# Mutations in a minibinder against a Cyclobacteriaceae head-tail adaptor protein

The target was a head-tail adaptor protein from Cyclobacteriaceae.

Target sequence: MNVGGFDRLVRIEEVSITRNSYGEEVIEWVEVETVFAEKYDKLNRESFQANQLVASTSTVFTMYFLDGVTERMRLVDLDTNVIYQIEGIKEVGYREGLQLLTFTKDRFSNE

Starting binder sequence: SLEKMFKVFDKALEKARDDPELAERIAKAVAKNVIALAKIYPSQLEEIKKELKNFSPGSKKQLAKVFEPFHEEEPEDYIKELIEVLKQ

A model of the two together, with the target as the first chain:
């Protein structure tokens, strides 16, 4: 774990489902934790599979250990406002850190 | 490096000064990271204290308030030392 590498301010969020005054379900993303994390882009945008160009982006965030983080949560980079979906969670050391394996959707992409 | 990272922390606190809710969230994020670093890497405590001493006076005052509850929950000497530096 890189001691001096936690320089990205991020927010971990979870879904909260409430009902409005009309009885309709309202889905909100609420803060679980705001933390400084290390951000590392693991994969370039392209790979070849079966003679097809497949573009993908994986980003690993490393933070201090926190109980209760799940793959149903998401991460927002507060400097860029890019949203990352959590695909996997790996503990680093014994309760020292977490690595969050994330996937981002291009915010300017049509679909 | 620790110096570069702490510079980012201090700048984030300064940028948030006009938004009290954001400022408190950033201050808690800084405090949690600093406490975690000092716990995991106790040999870094003196360098951590040095970097905290260099924070702006406003940042130090805000962080001292945020550190107090952490020390109450986990009354470790290293957390007390961090609070003492922030109050200088």
């Amino acid at each position: 774990m890189n001691v001096g590498g936690f320089d990205r301010l991020v927010r971990i969020e979870e879904v909260s489902i409430t009902r409005n005054s009309y009885g309709e379900e309202v889905i909100e993303w609420v803060e679980v934790e705001t933390v400084f994390a290390e951000k590392y882009d693991k994969l370039n945008r392209e790979s070849f599979q079966a003679n097809q160009l497949v573009a993908s982006t994986s980003t690993v965030f490393t933070m201090y250990f926190l109980d209760g983080v799940t793959e149903r949560m998401r991460l927002v980079d507060l400097d860029t406002n890019v949203i990352y979906q959590i695909e996997g969670i790996k503990e680093v050391g014994y309760r020292e850190g977490l690595q969050l394996l994330t996937f981002t959707k291009d915010r300017f992409s049509n679909e | 490096s620790l110096e570069k990272m702490f510079k980012v922390f201090d700048k984030a606190l300064e940028k948030a000064r006009d938004d009290p809710e954001l400022a408190e969230r950033i201050a808690k994020a800084v405090a949690k990271n600093v406490i975690a670093l000092a716990k995991i890497y106790p040999s870094q405590l003196e360098e951590i204290k040095k970097e905290l001493k260099n924070f702006s006076p406003g940042s130090k005052k805000q962080l001292a308030k945020v550190f107090e509850p952490f020390h109450e929950e986990e009354p470790e000497d290293y957390i007390k030392e961090l609070i003492e530096v922030l109050k200088q």

All structures and binding changes described here are the predictions of a computational model, not experimental observations.

## Design 1: F9→Y

The mutation F9→Y, in the binder's first helix, left predicted binding about the same as that of the starting design. The original phenylalanine rested against F36, a strand residue of the target. Tyrosine kept this aromatic contact and used its hydroxyl to form a hydrogen bond with the backbone of target F6. A polar group gives up bonds to water on entering an interface, which may explain why the new bond brought no clear gain. The starting sequence remained the working design.

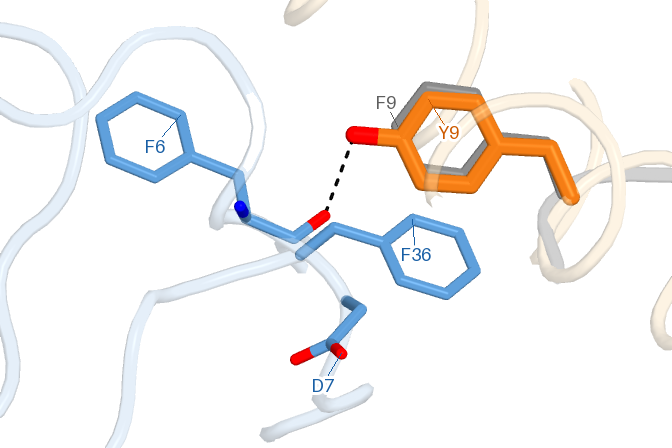
Binder mutation F9→Y with target F6, D7 and F36, showing the old side chain in gray, the new one in orange and the target residues in blue. These views use one predicted model apiece and draw its polar contacts as dashes; the discussion ignores those that don't recur across predictions.

## Design 2: M5→L

With M5→L, also in the first helix, the binder was predicted to bind much worse. Methionine lay against G4 and F6 in the loop near the target's N terminus. Leucine touched both and also reached target D7, but binder L2 lost its contact with target V3, and binder L37 lost its contact with target F6. The shorter, branched leucine may have been unable to follow the loop as flexible methionine did, disturbing the fit of its neighbors. M5 was retained.

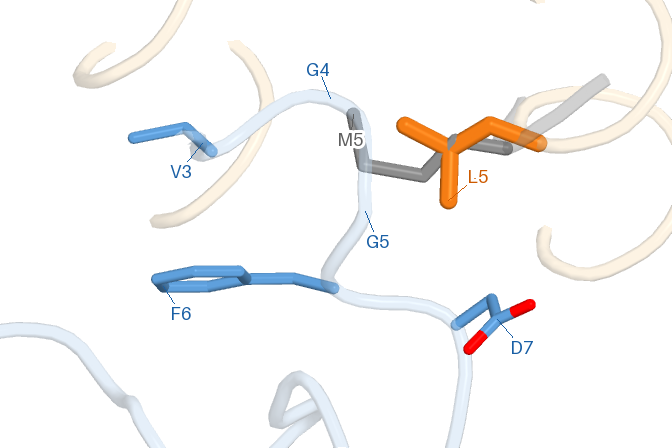
Binder mutation M5→L beside target residues V3 to D7.

## Design 3: I26→L

In the second helix, I26→L was computed to be strongly unfavorable. Both side chains made hydrophobic contact with L9 on a target strand, so the contacts did not explain the loss. The two residues are isomers, with isoleucine branching at the β carbon and leucine one carbon farther out, which suggested a site sensitive to shape. The working design kept I26.

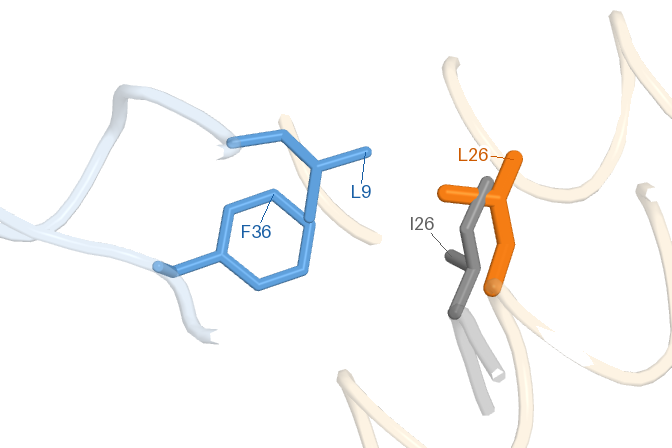
Binder mutation I26→L with target L9 and F36.

## Design 4: Y41→F

Predicted binding was stronger after Y41→F, in the loop following the binder's second helix. Tyrosine had touched target V3 and formed a hydrogen bond with the backbone of target M1. Phenylalanine gave up that bond, stayed against V3 and made a nonpolar contact with M1. This greasy end of the target chain seemed to suit a plain aromatic ring, perhaps because the hydroxyl's bond did not repay the cost of removing it from water. Y41→F was carried into the working design.

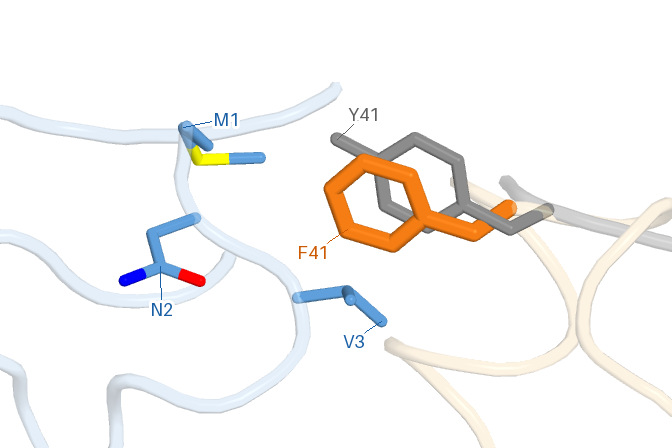
Binder mutation Y41→F with target M1, N2 and V3.

## Design 5: M5→L

Introduced into the working design that now carried F41, M5→L was again predicted to bind much worse. Here methionine and leucine touched the same target residues, G4, F6 and D7. As in the earlier background, however, binder L37 lost contact with target F6. The repetition supported the inference that the shape of residue 5 affected how the target loop settled against both binder helices. Methionine stayed in place.

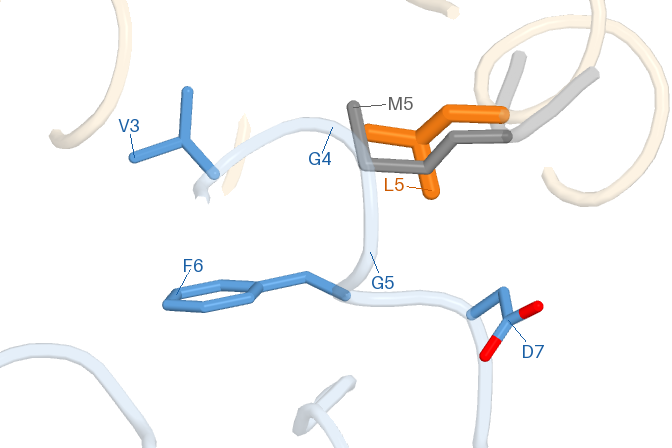
Binder mutation M5→L with the target segment from V3 to D7.

## Design 6: K4→R

K4→R, in the first helix, made little difference to predicted binding. Neither lysine nor arginine held a persistent contact with the target, although the position lay next to binder M5. The exchange preserved the positive charge, and arginine's guanidinium group found no partner across the interface. The mutation was not adopted.

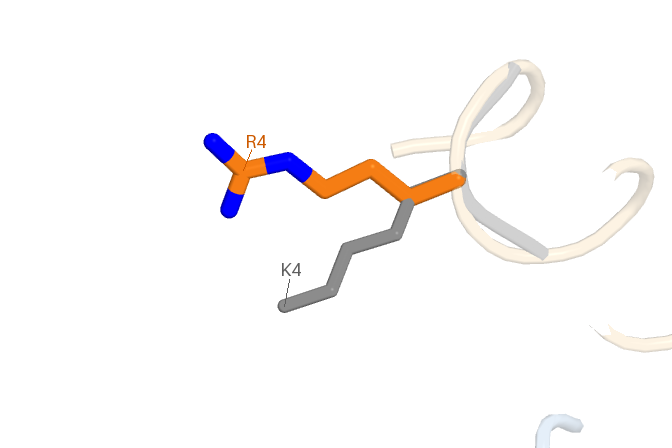
Binder mutation K4→R, with no target residue near enough to be drawn.

## Design 7: I35→L

The binder carrying I35→L was predicted to bind about as well as the working design. This second-helix position did not consistently meet the target with either side chain. The same exchange of isomers had been costly at binder position 26, so its effect probably depended on whether the residue had to fit the target surface. I35 was kept.

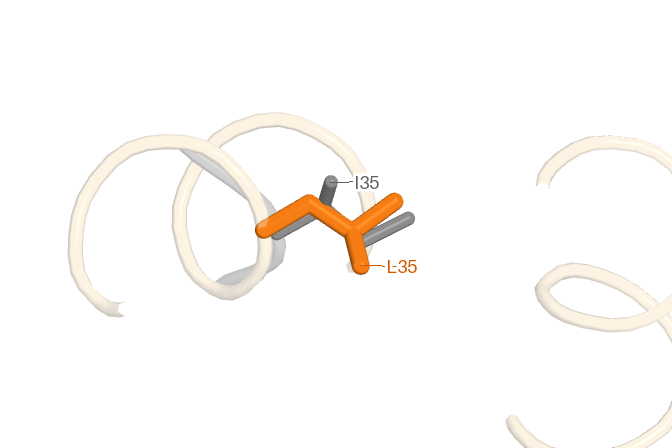
Binder mutation I35→L, with no target residue close enough to appear.

## Design 8: L2→I

At the beginning of the first helix, L2→I was computed to be roughly neutral. Isoleucine touched target V3 just as leucine had, and farther along the helix binder A12 came into contact with target F36. A residue at the end of a helix often has room to adjust, which may be why either branching pattern served. The working design did not change.

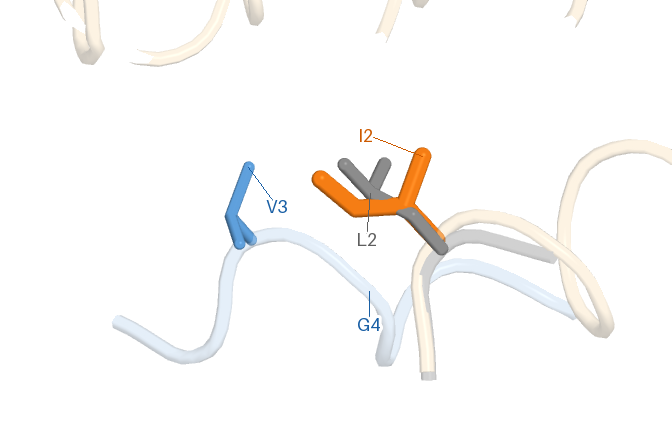
Binder mutation L2→I with target V3 and G4.

## Design 9: F41→M

Replacing the loop phenylalanine through F41→M weakened predicted binding. Phenylalanine had covered target M1 and V3, whereas methionine reached only V3. Elsewhere, binder L2 came away from target V3 and binder L37 from target F6, while binder M5 gained contact with target V3 and binder A12 with target F36. Hydrophobicity alone appeared insufficient, and a broad, rigid ring may have supported the target's N terminus better than a flexible chain. F41 was retained.

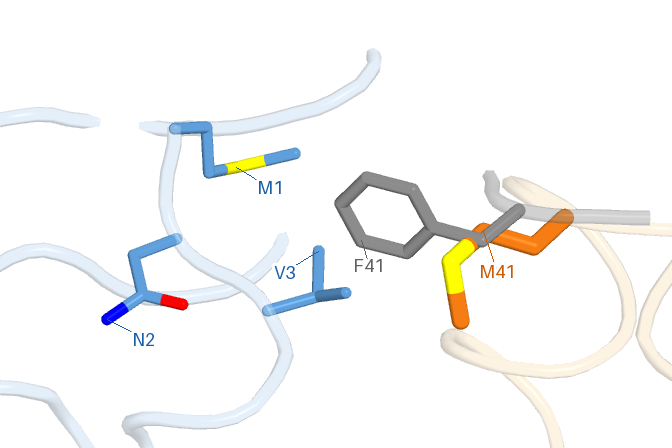
Binder mutation F41→M with target M1, N2 and V3.

## Design 10: F41→A

The F41→A design was predicted to bind worse than the working design. Alanine was too short to maintain contact with either target M1 or V3. Binder M5 and A12 again picked up contacts with target V3 and F36, respectively, but these apparently did not compensate. Together with the tyrosine and methionine variants, this pointed to a preference for a side chain that was both aromatic and nonpolar. Phenylalanine remained at position 41.

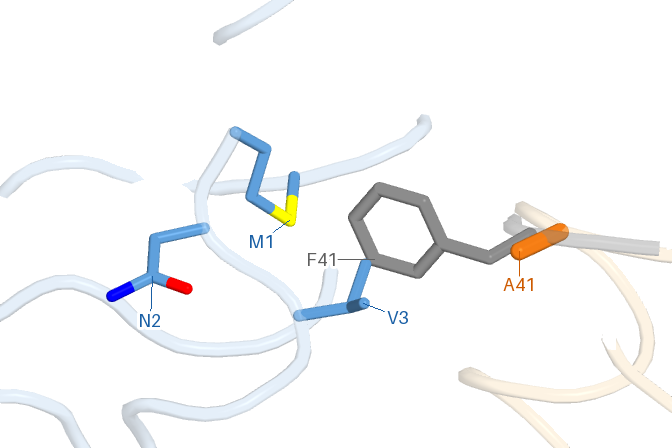
Binder mutation F41→A beside target M1, N2 and V3.

## Design 11: L37→T

L37→T, late in the second helix, was computed to be favorable. Leucine had leaned against V3 and F6 in the target loop. The smaller threonine left both and formed a hydrogen bond with Y64 on a target strand, and binder I40 also came to rest against Y64. Meanwhile, binder A29 lost contact with target T34, binder K32 no longer touched target Y64, and binder N33 lost its hydrogen bond to the backbone of target F36.

These changes suggested that the helix had shifted slightly on the target. The gain could have come from the new hydrogen bond, from the altered seating or from both. T37 joined F41 in the working design.

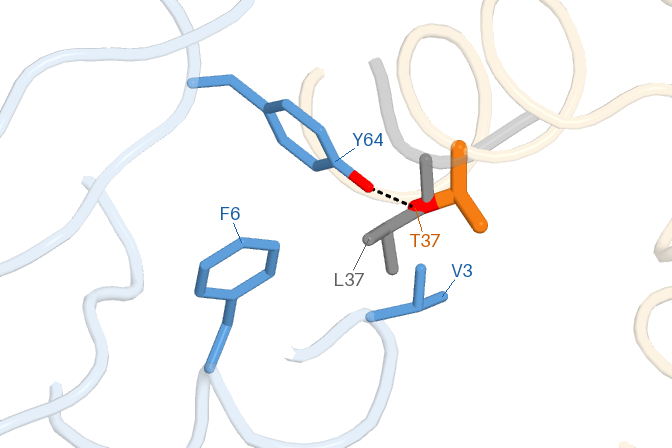
Binder mutation L37→T with target V3, F6 and Y64.

## Design 12: T37→W

Predicted binding became much weaker with T37→W. Tryptophan touched target V3 but did not keep threonine's hydrogen bond to target Y64, and binder I40 lost its hold on Y64 as well. The contact between binder K32 and target Y64 returned, as did the bond from binder N33 to the target F36 backbone. The pattern partly resembled that seen with leucine, and the ordering of threonine, leucine and tryptophan suggested that a small polar residue fitted here while bulk crowded the interface. The working design kept T37.

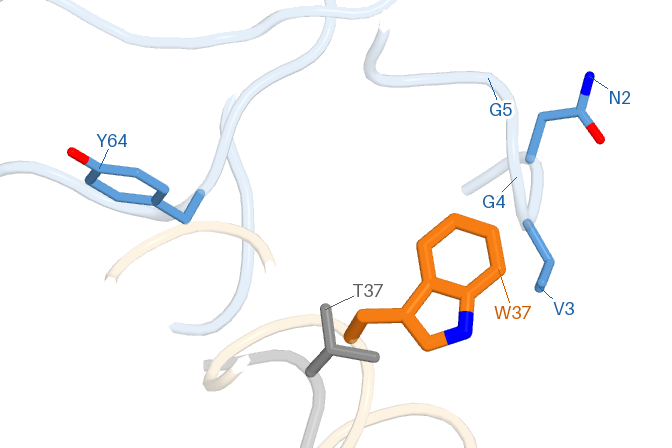
Binder mutation T37→W with target N2, V3, G4, G5 and Y64.

## Design 13: K32→H

In the middle of the second helix, K32→H produced no clear change in predicted binding. Lysine had formed a salt bridge with target E33. Histidine instead lay against target Y64 and made a hydrogen bond to the backbone of target F65, while binder A29 regained contact with target T34. The ring's interactions seemed to offset the lost charge pair, leaving two comparable ways to occupy this position. Lysine was retained.

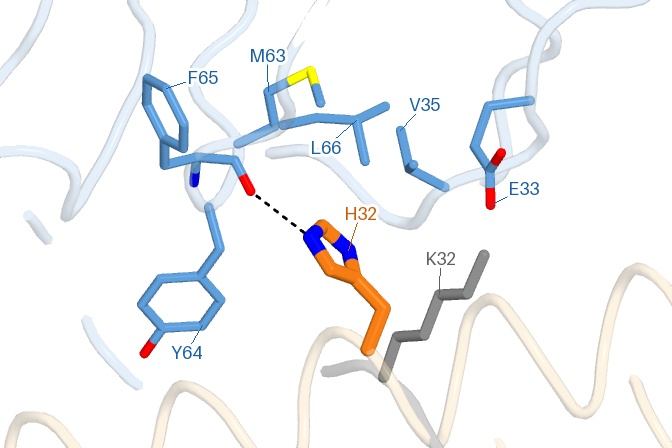
Binder mutation K32→H with target E33, V35 and M63 to L66.

## Design 14: A12→H

With A12→H in the first helix, the binder was predicted to bind neither clearly better nor worse. Alanine only grazed target F36, whereas histidine made fuller contact with it and extended to target L9. There was evidently room for a larger residue, but placing a polar ring against these hydrophobic side chains may have cost as much as the added contact provided. The mutation was not carried forward.

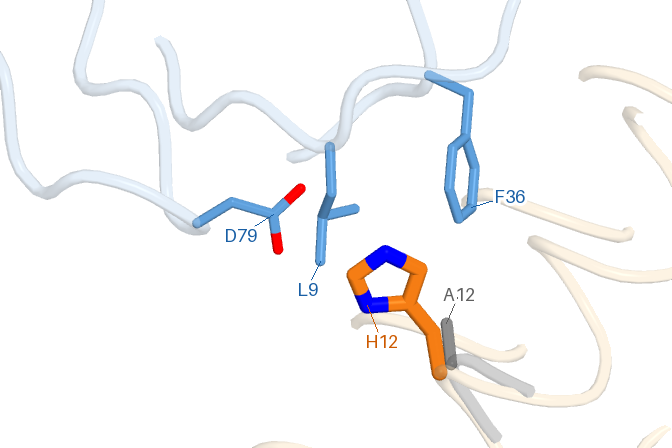
Binder mutation A12→H with target L9, F36 and D79.

## Design 15: I79→K

Predicted binding was essentially unchanged by I79→K in the binder's fifth helix. Neither residue engaged the target, consistent with the small effect of exchanging a hydrophobic side chain for a charged one. The result did not establish whether the binder's own stability was affected. I79 stayed in the working design.

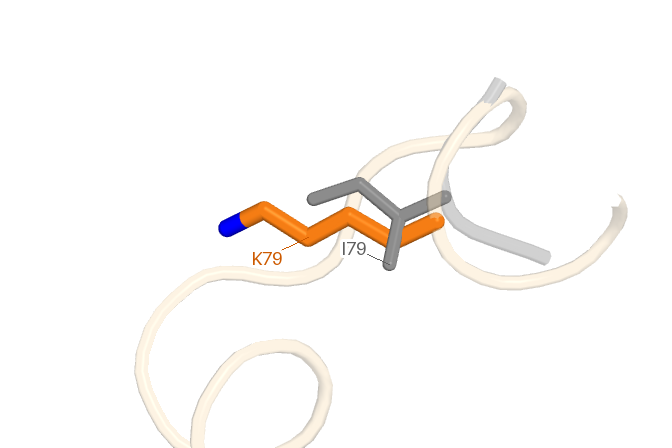
Binder mutation I79→K, with no target residue within drawing range.

## Design 16: A36→S

The second-helix mutation A36→S was computed to be about neutral. Alanine sat against target Y64, and serine preserved that contact without gaining a hydrogen bond to the target. The added hydroxyl therefore appeared to be accommodated but unused. Alanine was kept.

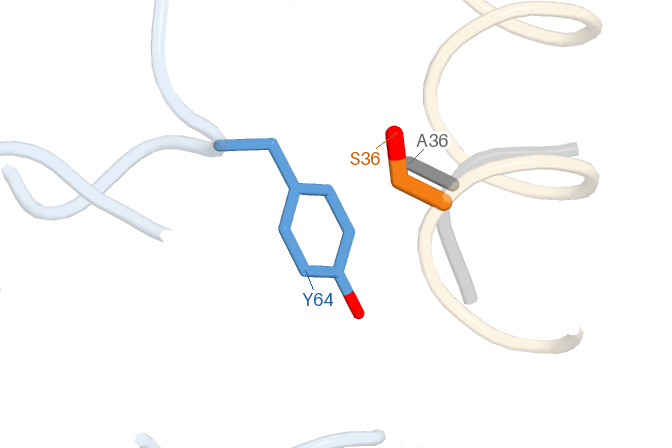
Binder mutation A36→S with target Y64.

## Design 17: I26→V

Shortening the side chain through I26→V left predicted binding close to that of the working design. Isoleucine pressed against target L9 and F36, while valine only brushed them. Valine shares isoleucine's β branch, which leucine lacks, so branching near the backbone may have mattered more than reach, although leucine had been tested in an earlier background. The working design retained I26.

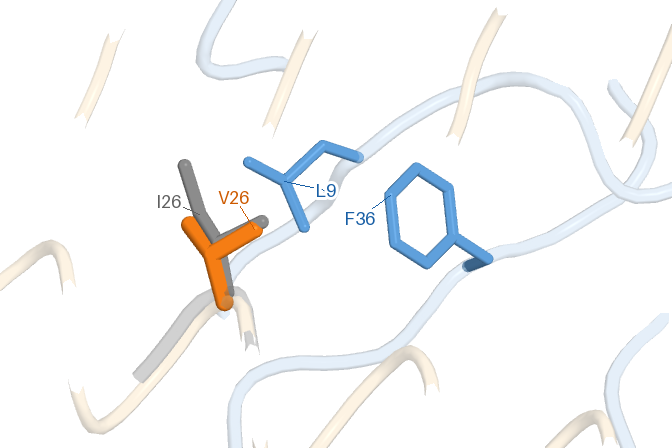
Binder mutation I26→V with target L9 and F36.

## Design 18: A36→N

The A36→N design was predicted to bind much as the working design did. Asparagine kept alanine's contact with target Y64, and binder M5 gained a contact with target V3. Like serine, asparagine formed no hydrogen bond with the target, suggesting that this position accepted modest polar side chains without benefiting from them. The mutation was not adopted.

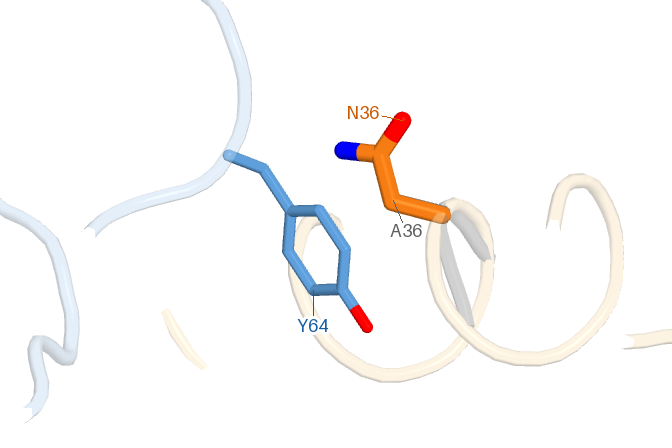
Binder mutation A36→N beside target Y64.

## Final design: L37→T and Y41→F

The best design overall was design 11, which combined Y41→F with L37→T. It was predicted to bind much better than the starting design, and its interface was modelled with confidence.

Final binder sequence: SLEKMFKVFDKALEKARDDPELAERIAKAVAKNVIATAKIFPSQLEEIKKELKNFSPGSKKQLAKVFEPFHEEEPEDYIKELIEVLKQ

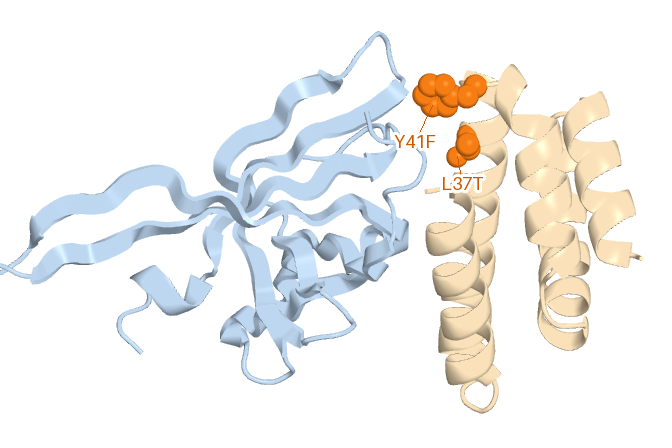
The whole final complex, with the target in pale blue, the binder in pale orange and the side chains of the mutated residues T37 and F41 as orange spheres.

## What the predictions favored against this target

The predictions favored a binder whose first two helices covered the target's N-terminal loop and the adjacent strands. In the final model, binder L2, M5 and F41 held target V3, G4 and F6, and the backbone of binder S1 formed a hydrogen bond with that of target G4. Methionine was preferred at binder position 5 and a nonpolar aromatic ring at 41, while position 2 accepted leucine or isoleucine.

On the strands, binder F9, I26, A29 and V30 surrounded target F36. Position 9 accepted either phenylalanine or tyrosine, and position 26 appeared to need a β-branched hydrophobic residue. Target Y64 was met by binder N33, A36, T37 and I40, with a small hydrogen-bonding side chain favored at 37 and alanine, serine or asparagine tolerated at 36. Binder R25 and K32 formed salt bridges with target E31 and E33, although histidine served about as well at 32. Binder positions 25, 29, 30, 33 and 40 were never mutated, so their roles rested on modelled contacts alone.

The predictions argued most strongly against leucine at binder position 5 or 26 and tryptophan at 37, and also against methionine or alanine at 41. Mutations away from the interface, and added contacts at positions 9 and 12, brought no clear predicted benefit.